A binder for this site has to suit two kinds of chemistry at once. The target, a DUF6894 family protein from Methylobacterium, presents nonpolar side chains that favor burial, close beside acidic ones that need water or a polar partner.

Target sequence: MEVHMICRFYFDLADGHTAIQDEEGVEADNYDQALRQASAEIDAMHVRGEMAGIAPYWQLVIRDENGTILSSIPLS

Starting binder, a 78-residue minibinder: SLLALLESMQSRFRPIYALKILRQGAKRRERRKRAEEEGEDVEEVEEEFEEKEEELKEIYREVEEIFDEIREYLEALQ

The two are predicted to dock like this:
Amino acid sequence: MEVHMICRFYFDLADGHTAIQDEEGVEADNYDQALRQASAEIDAMHVRGEMAGIAPYWQLVIRDENGTILSSIPLS
Amino acid sequence: SLLALLESMQSRFRPIYALKILRQGAKRRERRKRAEEEGEDVEEVEEEFEEKEEELKEIYREVEEIFDEIREYLEALQ
Repeated sequence: MEVHMICRFYFDLADGHTAIQDEEGVEADNYDQALRQASAEIDAMHVRGEMAGIAPYWQLVIRDENGTILSSIPLS
Repeated sequence: SLLALLESMQSRFRPIYALKILRQGAKRRERRKRAEEEGEDVEEVEEEFEEKEEELKEIYREVEEIFDEIREYLEALQ
């Protein structure tokens, strides 16, 4: 039986000038799962209208436990 | 100006709320997955998260209403 590694990823908010760092993080099996989860939730928030009023320059920055920036995706 | 300050505060509040909702959703999916694997009562787990999500939505609504009320007051002073 393979050992499943649980990884922690951080979702920071950035507007191009400042960043609001995620201190808690989210557990996921790997980066691909973390990205899919974040993308799916962002899509769902758009459908629910919860992204209304958020400026188009905000980015969700995915970072690993070592502080390495893995990707950046738009919130809107 | 006070109007500019208010807009600055509101513009930062909205993405922070979005992050909180995003993190709640991720936690909900992870907790549901564990409940299914361990044979826990999934409906009870979902109910707990629905309550937390409703609390967050109510707070967001109330804060946005406060911003709207303050804006109307400041605009009336001009």

The binder lays its first helix across this surface. Each step alters the best design so far, called the reference. All structures and binding changes here are computed by a model, and none is measured.

The first step changes alanine 26 to lysine. The binder's Ala26 rests against Val26 on a target strand. Following this substitution, the binder is predicted to bind less tightly than the reference. No reliable pose emerges for the lysine, so the cause is uncertain, though a long, charged side chain may not fit where a methyl group sits.

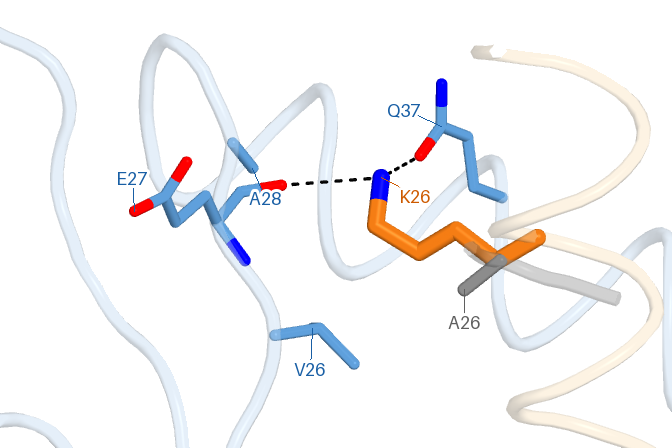
Alanine 26 to lysine near target Val26, Glu27, Ala28 and Gln37, with the old side chain gray, the new one orange and target residues blue. Dashes in these pictures mark polar contacts in a single prediction; the text follows the consensus of the predictions, so the two can differ.

Next, alanine 18 goes to valine. This first-helix alanine touches the target's Met51. In terms of predicted binding, the substitution is an improvement over the reference. Valine keeps Met51 and also reaches the target's Met45, probably filling nonpolar space that alanine leaves open. Val18 is carried forward.

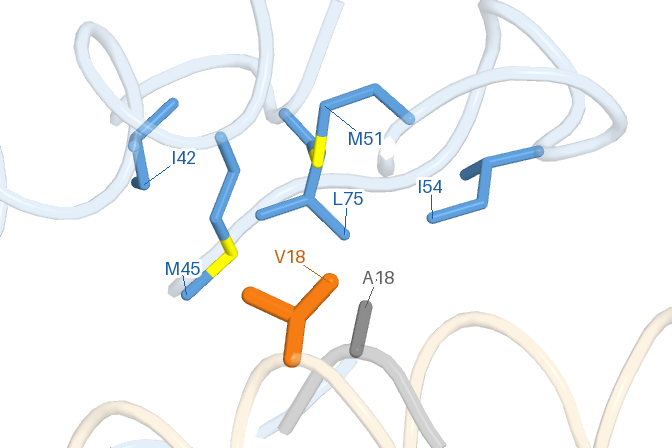
Alanine 18 to valine, with target Ile42, Met45, Met51, Ile54 and Leu75.

Further along the helix, leucine 22 becomes methionine. The leucine nestles among the target's Phe11, Ala38, Glu41 and Leu60. Following the change, the target is expected to be bound far worse than by the reference. Methionine retains those neighbors and adds the target's Ile42, but the binder's Gly25 loses its backbone hydrogen bond to target Gln37, and its Arg29 loses a salt bridge to target Asp29. The longer, more flexible chain may seat the helix less well than branched leucine, which stays.

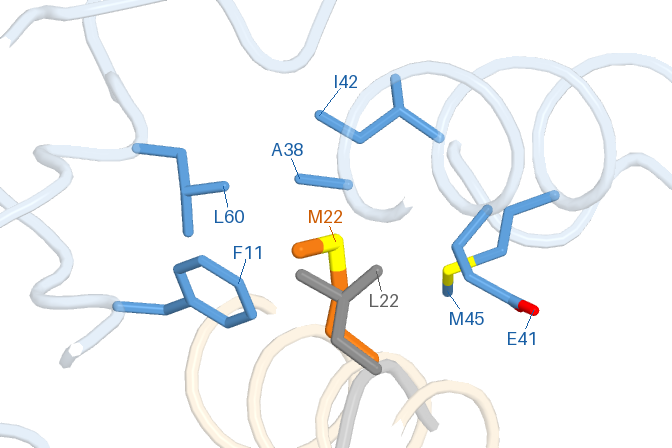
Leucine 22 to methionine, with target Phe11, Ala38, Glu41, Ile42, Met45 and Leu60.

The next step takes proline 15 to leucine. The proline lies against the target's Leu13 and Trp58. If tested, this variant should come out ahead of the reference. Leucine holds both contacts and extends to the target's loop residues Ile20 and Ile54, while the binder's Tyr17 gains a hydrogen bond to target Glu50. Fuller nonpolar burial is the likely reason, and removing a proline may also steady the helix. Leu15 joins the reference.

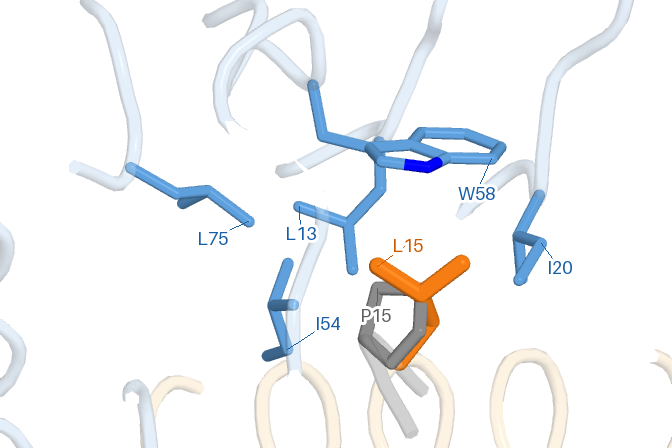
Proline 15 to leucine, with target Leu13, Ile20, Ile54, Trp58 and Leu75.

Now valine 18 returns to alanine. In the current reference, the valine touches the target's Leu13, Met45, Met51 and Leu75. The variant is modelled as a far worse binder than the reference. Alanine reaches only Met45, and the binder's Arg14 loses its hold on target Gly53. Both directions of this swap suggest that the hollow needs more than a methyl group, so valine remains.

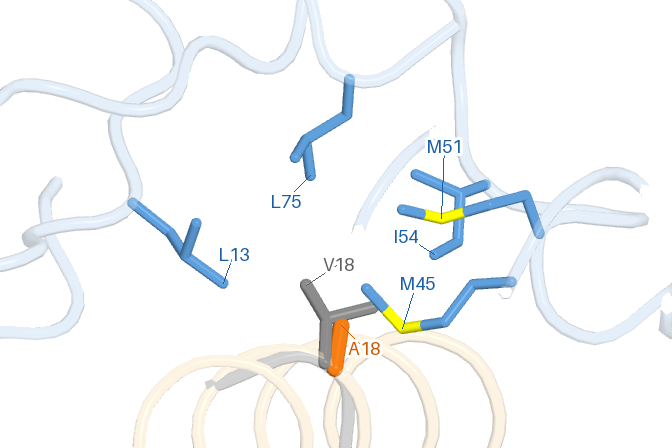
Valine 18 to alanine, with target Leu13, Met45, Met51, Ile54 and Leu75.

Another step changes isoleucine 16 to valine. The isoleucine only grazes the target's Ile20. With this substitution, the binder is predicted to bind about as tightly as the reference. Valine makes no lasting contact, but there seems to have been little to lose. The reference is unchanged.

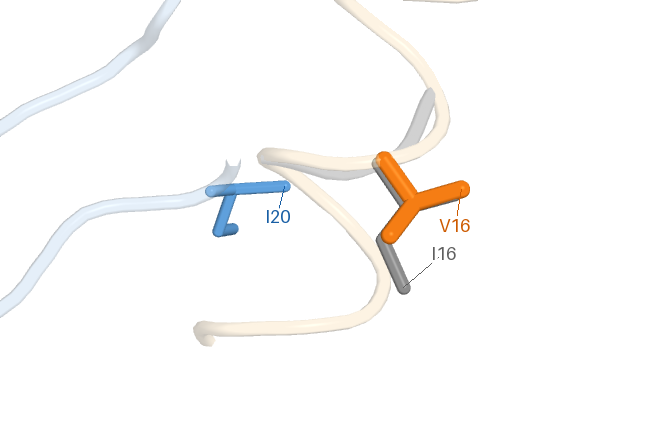
Isoleucine 16 to valine, with target Ile20.

Two substitutions then come together, leucine 19 to phenylalanine and lysine 33 to leucine. Leu19 touches the target's Phe11 and Asp22, and Lys33 forms a salt bridge with target Asp29. For predicted binding, the pair is a step backward from the reference. The new ring meets the target's Leu13, Ile20, Gln21 and Asp22 but not Phe11, which the binder's Leu22 also loses. Leu33 merely brushes Asp29. Losing the salt bridge could be costly, but the two effects cannot be separated, and neither substitution is kept.

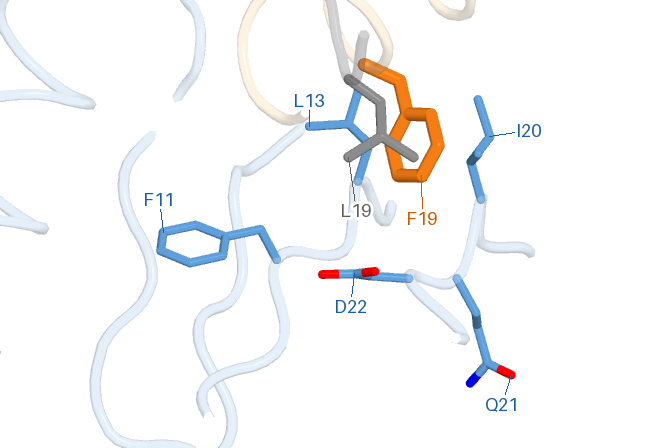
Leucine 19 to phenylalanine, with target Phe11, Leu13, Ile20, Gln21 and Asp22.

Near the start of the helix, serine 11 goes to glutamine. The serine has no consistent partner on the target. After the change, the target is expected to be bound better than by the reference. Glutamine forms a hydrogen bond to the backbone of the target's Ala55, apparently spanning a gap too wide for serine. Loops often leave backbone groups free for such an amide. Gln11 is carried forward.

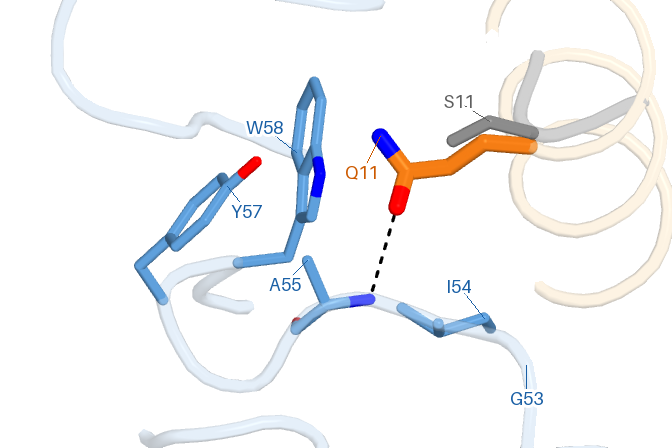
Serine 11 to glutamine, with target Gly53, Ile54, Ala55, Tyr57 and Trp58.

The following step changes leucine 19 to glutamine. Here the leucine sits against the target's Phe11, Leu13 and Asp22. The model suggests that this variant would come out roughly level with the reference. Glutamine still touches Leu13 and Asp22 and makes hydrogen bonds to the target backbone at Phe11 and Ile20, while the binder's Leu22 loses Phe11. Polar gains may simply offset nonpolar losses. Leucine stays.

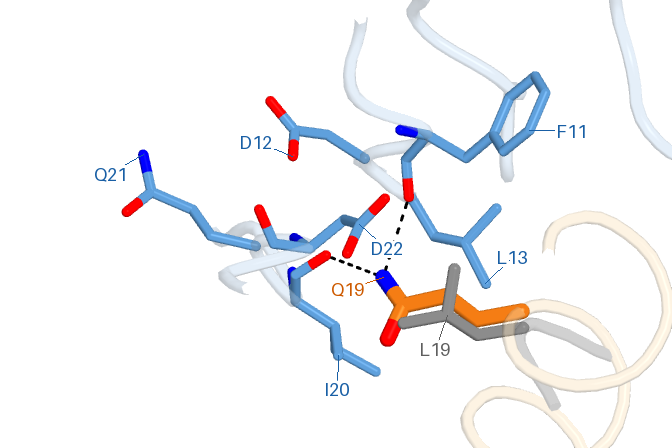
Leucine 19 to glutamine, with target Phe11, Asp12, Leu13, Ile20, Gln21 and Asp22.

Next, leucine 15 becomes lysine. The leucine is surrounded by the target's Leu13, Ile20, Ile54 and Trp58. The variant is predicted to be a far worse binder than the reference. Lysine finds a salt bridge with target Asp15 and a hydrogen bond to target Thr18, but gives up Ile54, and the binder's Val18 loses target Met51. The new polar bonds probably cannot repay the lost packing and the cost of drawing a charge out of water. Leu15 is retained.

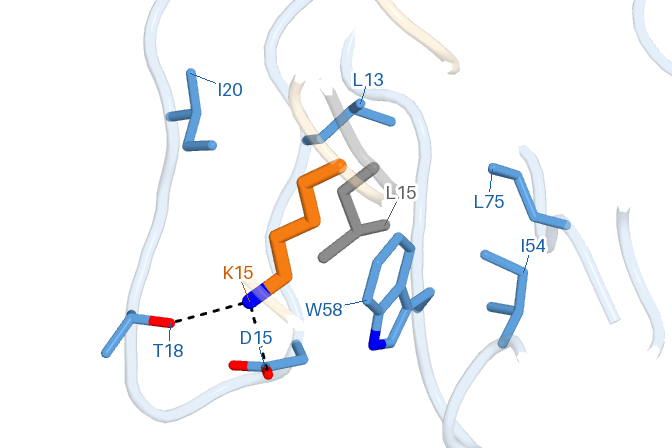
Leucine 15 to lysine, with target Leu13, Asp15, Thr18, Ile20, Ile54, Trp58 and Leu75.

Toward the far end of the helix, arginine 29 goes to tyrosine. The arginine forms a salt bridge with the target's Asp29, hydrogen bonds to its Gln33 and leans on its Gln37. Following the substitution, the binder is expected to hold the target about as tightly as the reference does. Tyrosine only rests against Gln33. The contacts do not explain why this costs so little, though polar bonds near water are often worth less than they look. Arg29 stays.

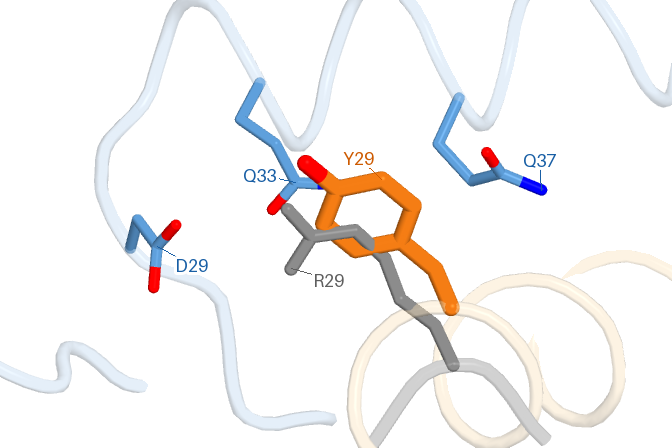
Arginine 29 to tyrosine, with target Asp29, Gln33 and Gln37.

Isoleucine 16 to valine is then tried again, now with Gln11 present. The isoleucine has no stable target contact in this reference. In computed binding, the substitution is neither a clear gain nor a clear loss. Valine also stays clear of the target, which likely makes the missing carbon unimportant. The reference stands.

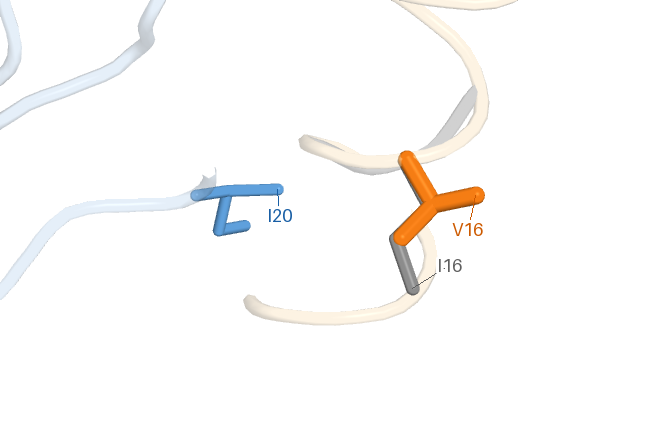
Isoleucine 16 to valine, again with target Ile20.

The next step pairs leucine 19 to phenylalanine with glutamate 30 to glutamine. Leu19 touches the target's Phe11, Leu13 and Asp22, while Glu30 lies against target Glu27, close to the like charges of that residue and target Asp29. The target is predicted to be bound about as well as by the reference. Phe19 keeps only Asp22, whereas Gln30 removes the repulsion, touches target Glu27 and Ala28, and hydrogen bonds to Asp29. A loss and a gain may cancel, or both may be small. Neither substitution is adopted.

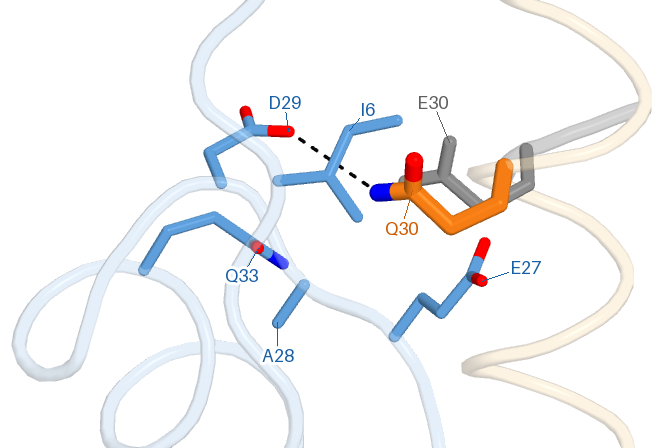
Glutamate 30 to glutamine, with target Ile6, Glu27, Ala28, Asp29 and Gln33.

Another pair follows, isoleucine 16 to tryptophan and arginine 23 to histidine. Ile16 has no steady partner. Arg23 forms salt bridges with the target's Asp22 and Glu24, touches its Val26 and hydrogen bonds to the backbone of its Gly25. By the model's estimate, this variant should come out ahead of the reference. Tryptophan makes no persistent target contact, while histidine lies against Asp22 and Glu24 and hydrogen bonds to both. A compact ring may suit this acidic loop, but an indirect effect of tryptophan cannot be excluded. Both are carried forward.

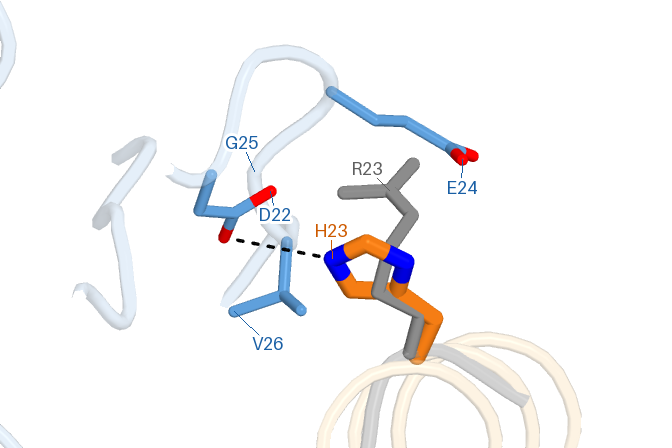
Arginine 23 to histidine, with target Asp22, Glu24, Gly25 and Val26.

On the binder's second helix, lysine 57 changes to arginine. The lysine touches the target's Arg48, bringing positive charges together. The variant is modelled as about as good a binder as the reference. Arginine keeps both the contact and the like charge, so presumably little changes. Lys57 stays.

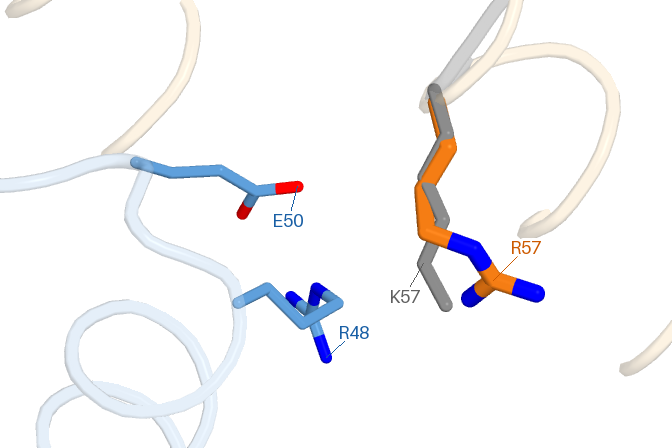
Lysine 57 to arginine, with target Arg48 and Glu50.

Back on the first helix, lysine 27 goes to arginine. The lysine forms a salt bridge with the target's Glu24. With this substitution, the binder is predicted to bind about as tightly as the reference. Arginine makes the same bridge, suggesting that either positive group serves. Lys27 is retained.

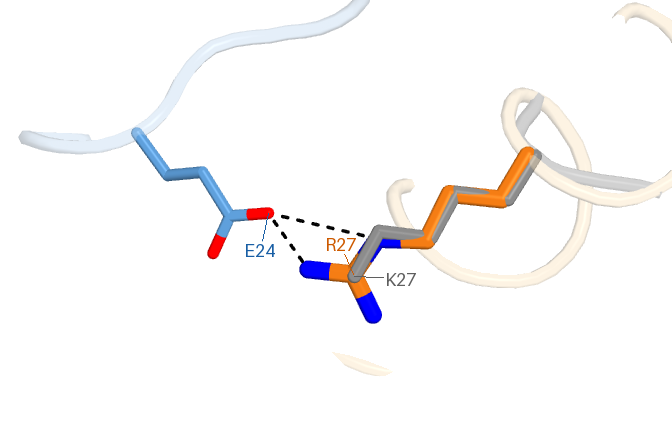
Lysine 27 to arginine, with target Glu24.

Then arginine 12 becomes methionine. The arginine just skims the target's Ile20. In terms of predicted binding, this is neither an advance nor a setback. Methionine settles against Ile20, but a contact at the rim probably buries too little to matter. The reference keeps Arg12.

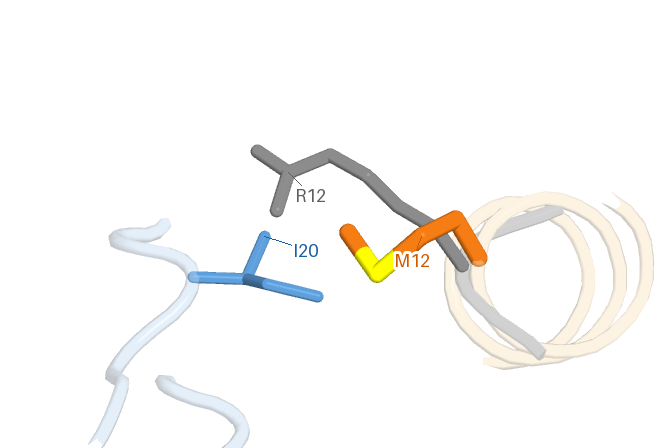
Arginine 12 to methionine, with target Ile20.

The best design overall carries Gln11, Leu15, Trp16, Val18 and His23. It is predicted to bind far better than the starting binder, and its interface is modelled with confidence.

Final sequence: SLLALLESMQQRFRLWYVLKILHQGAKRRERRKRAEEEGEDVEEVEEEFEEKEEELKEIYREVEEIFDEIREYLEALQ

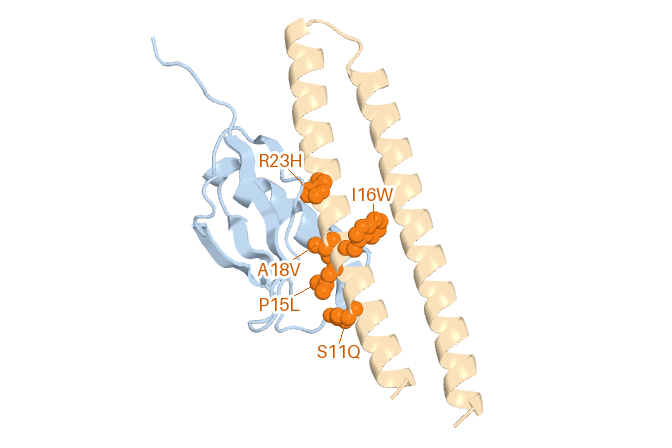
The whole final complex, with the target pale blue, the binder pale orange and the side chains that differ from the start as orange spheres.

For this target, the predictions favor branched nonpolar side chains along one face of the binder's first helix. Leucine at 15 meets the target's Leu13, Ile20, Ile54 and Trp58, valine at 18 meets its Met45 and Met51, and leucine at 22 meets its Phe11, Ala38, Glu41 and Leu60. The largest predicted losses come from disturbing these positions with a charge at 15, a smaller residue at 18 or methionine at 22, even when new contacts appear. At 26, facing the target's Val26, alanine is favored over lysine.

Around that core, the predictions favor polar groups with suitable reach. Glutamine at 11 bonds to the target's loop backbone, and histidine at 23 meets its Asp22 and Glu24, although histidine's benefit is seen only together with Trp16. Positive residues at 27 and 33 complement the target's Glu24 and Asp29, with the case for Lys33 resting on a paired substitution. Binder positions 12, 19, 29 and 57 each accept a replacement with little predicted effect, so they appear to leave more freedom than the closely fitted core.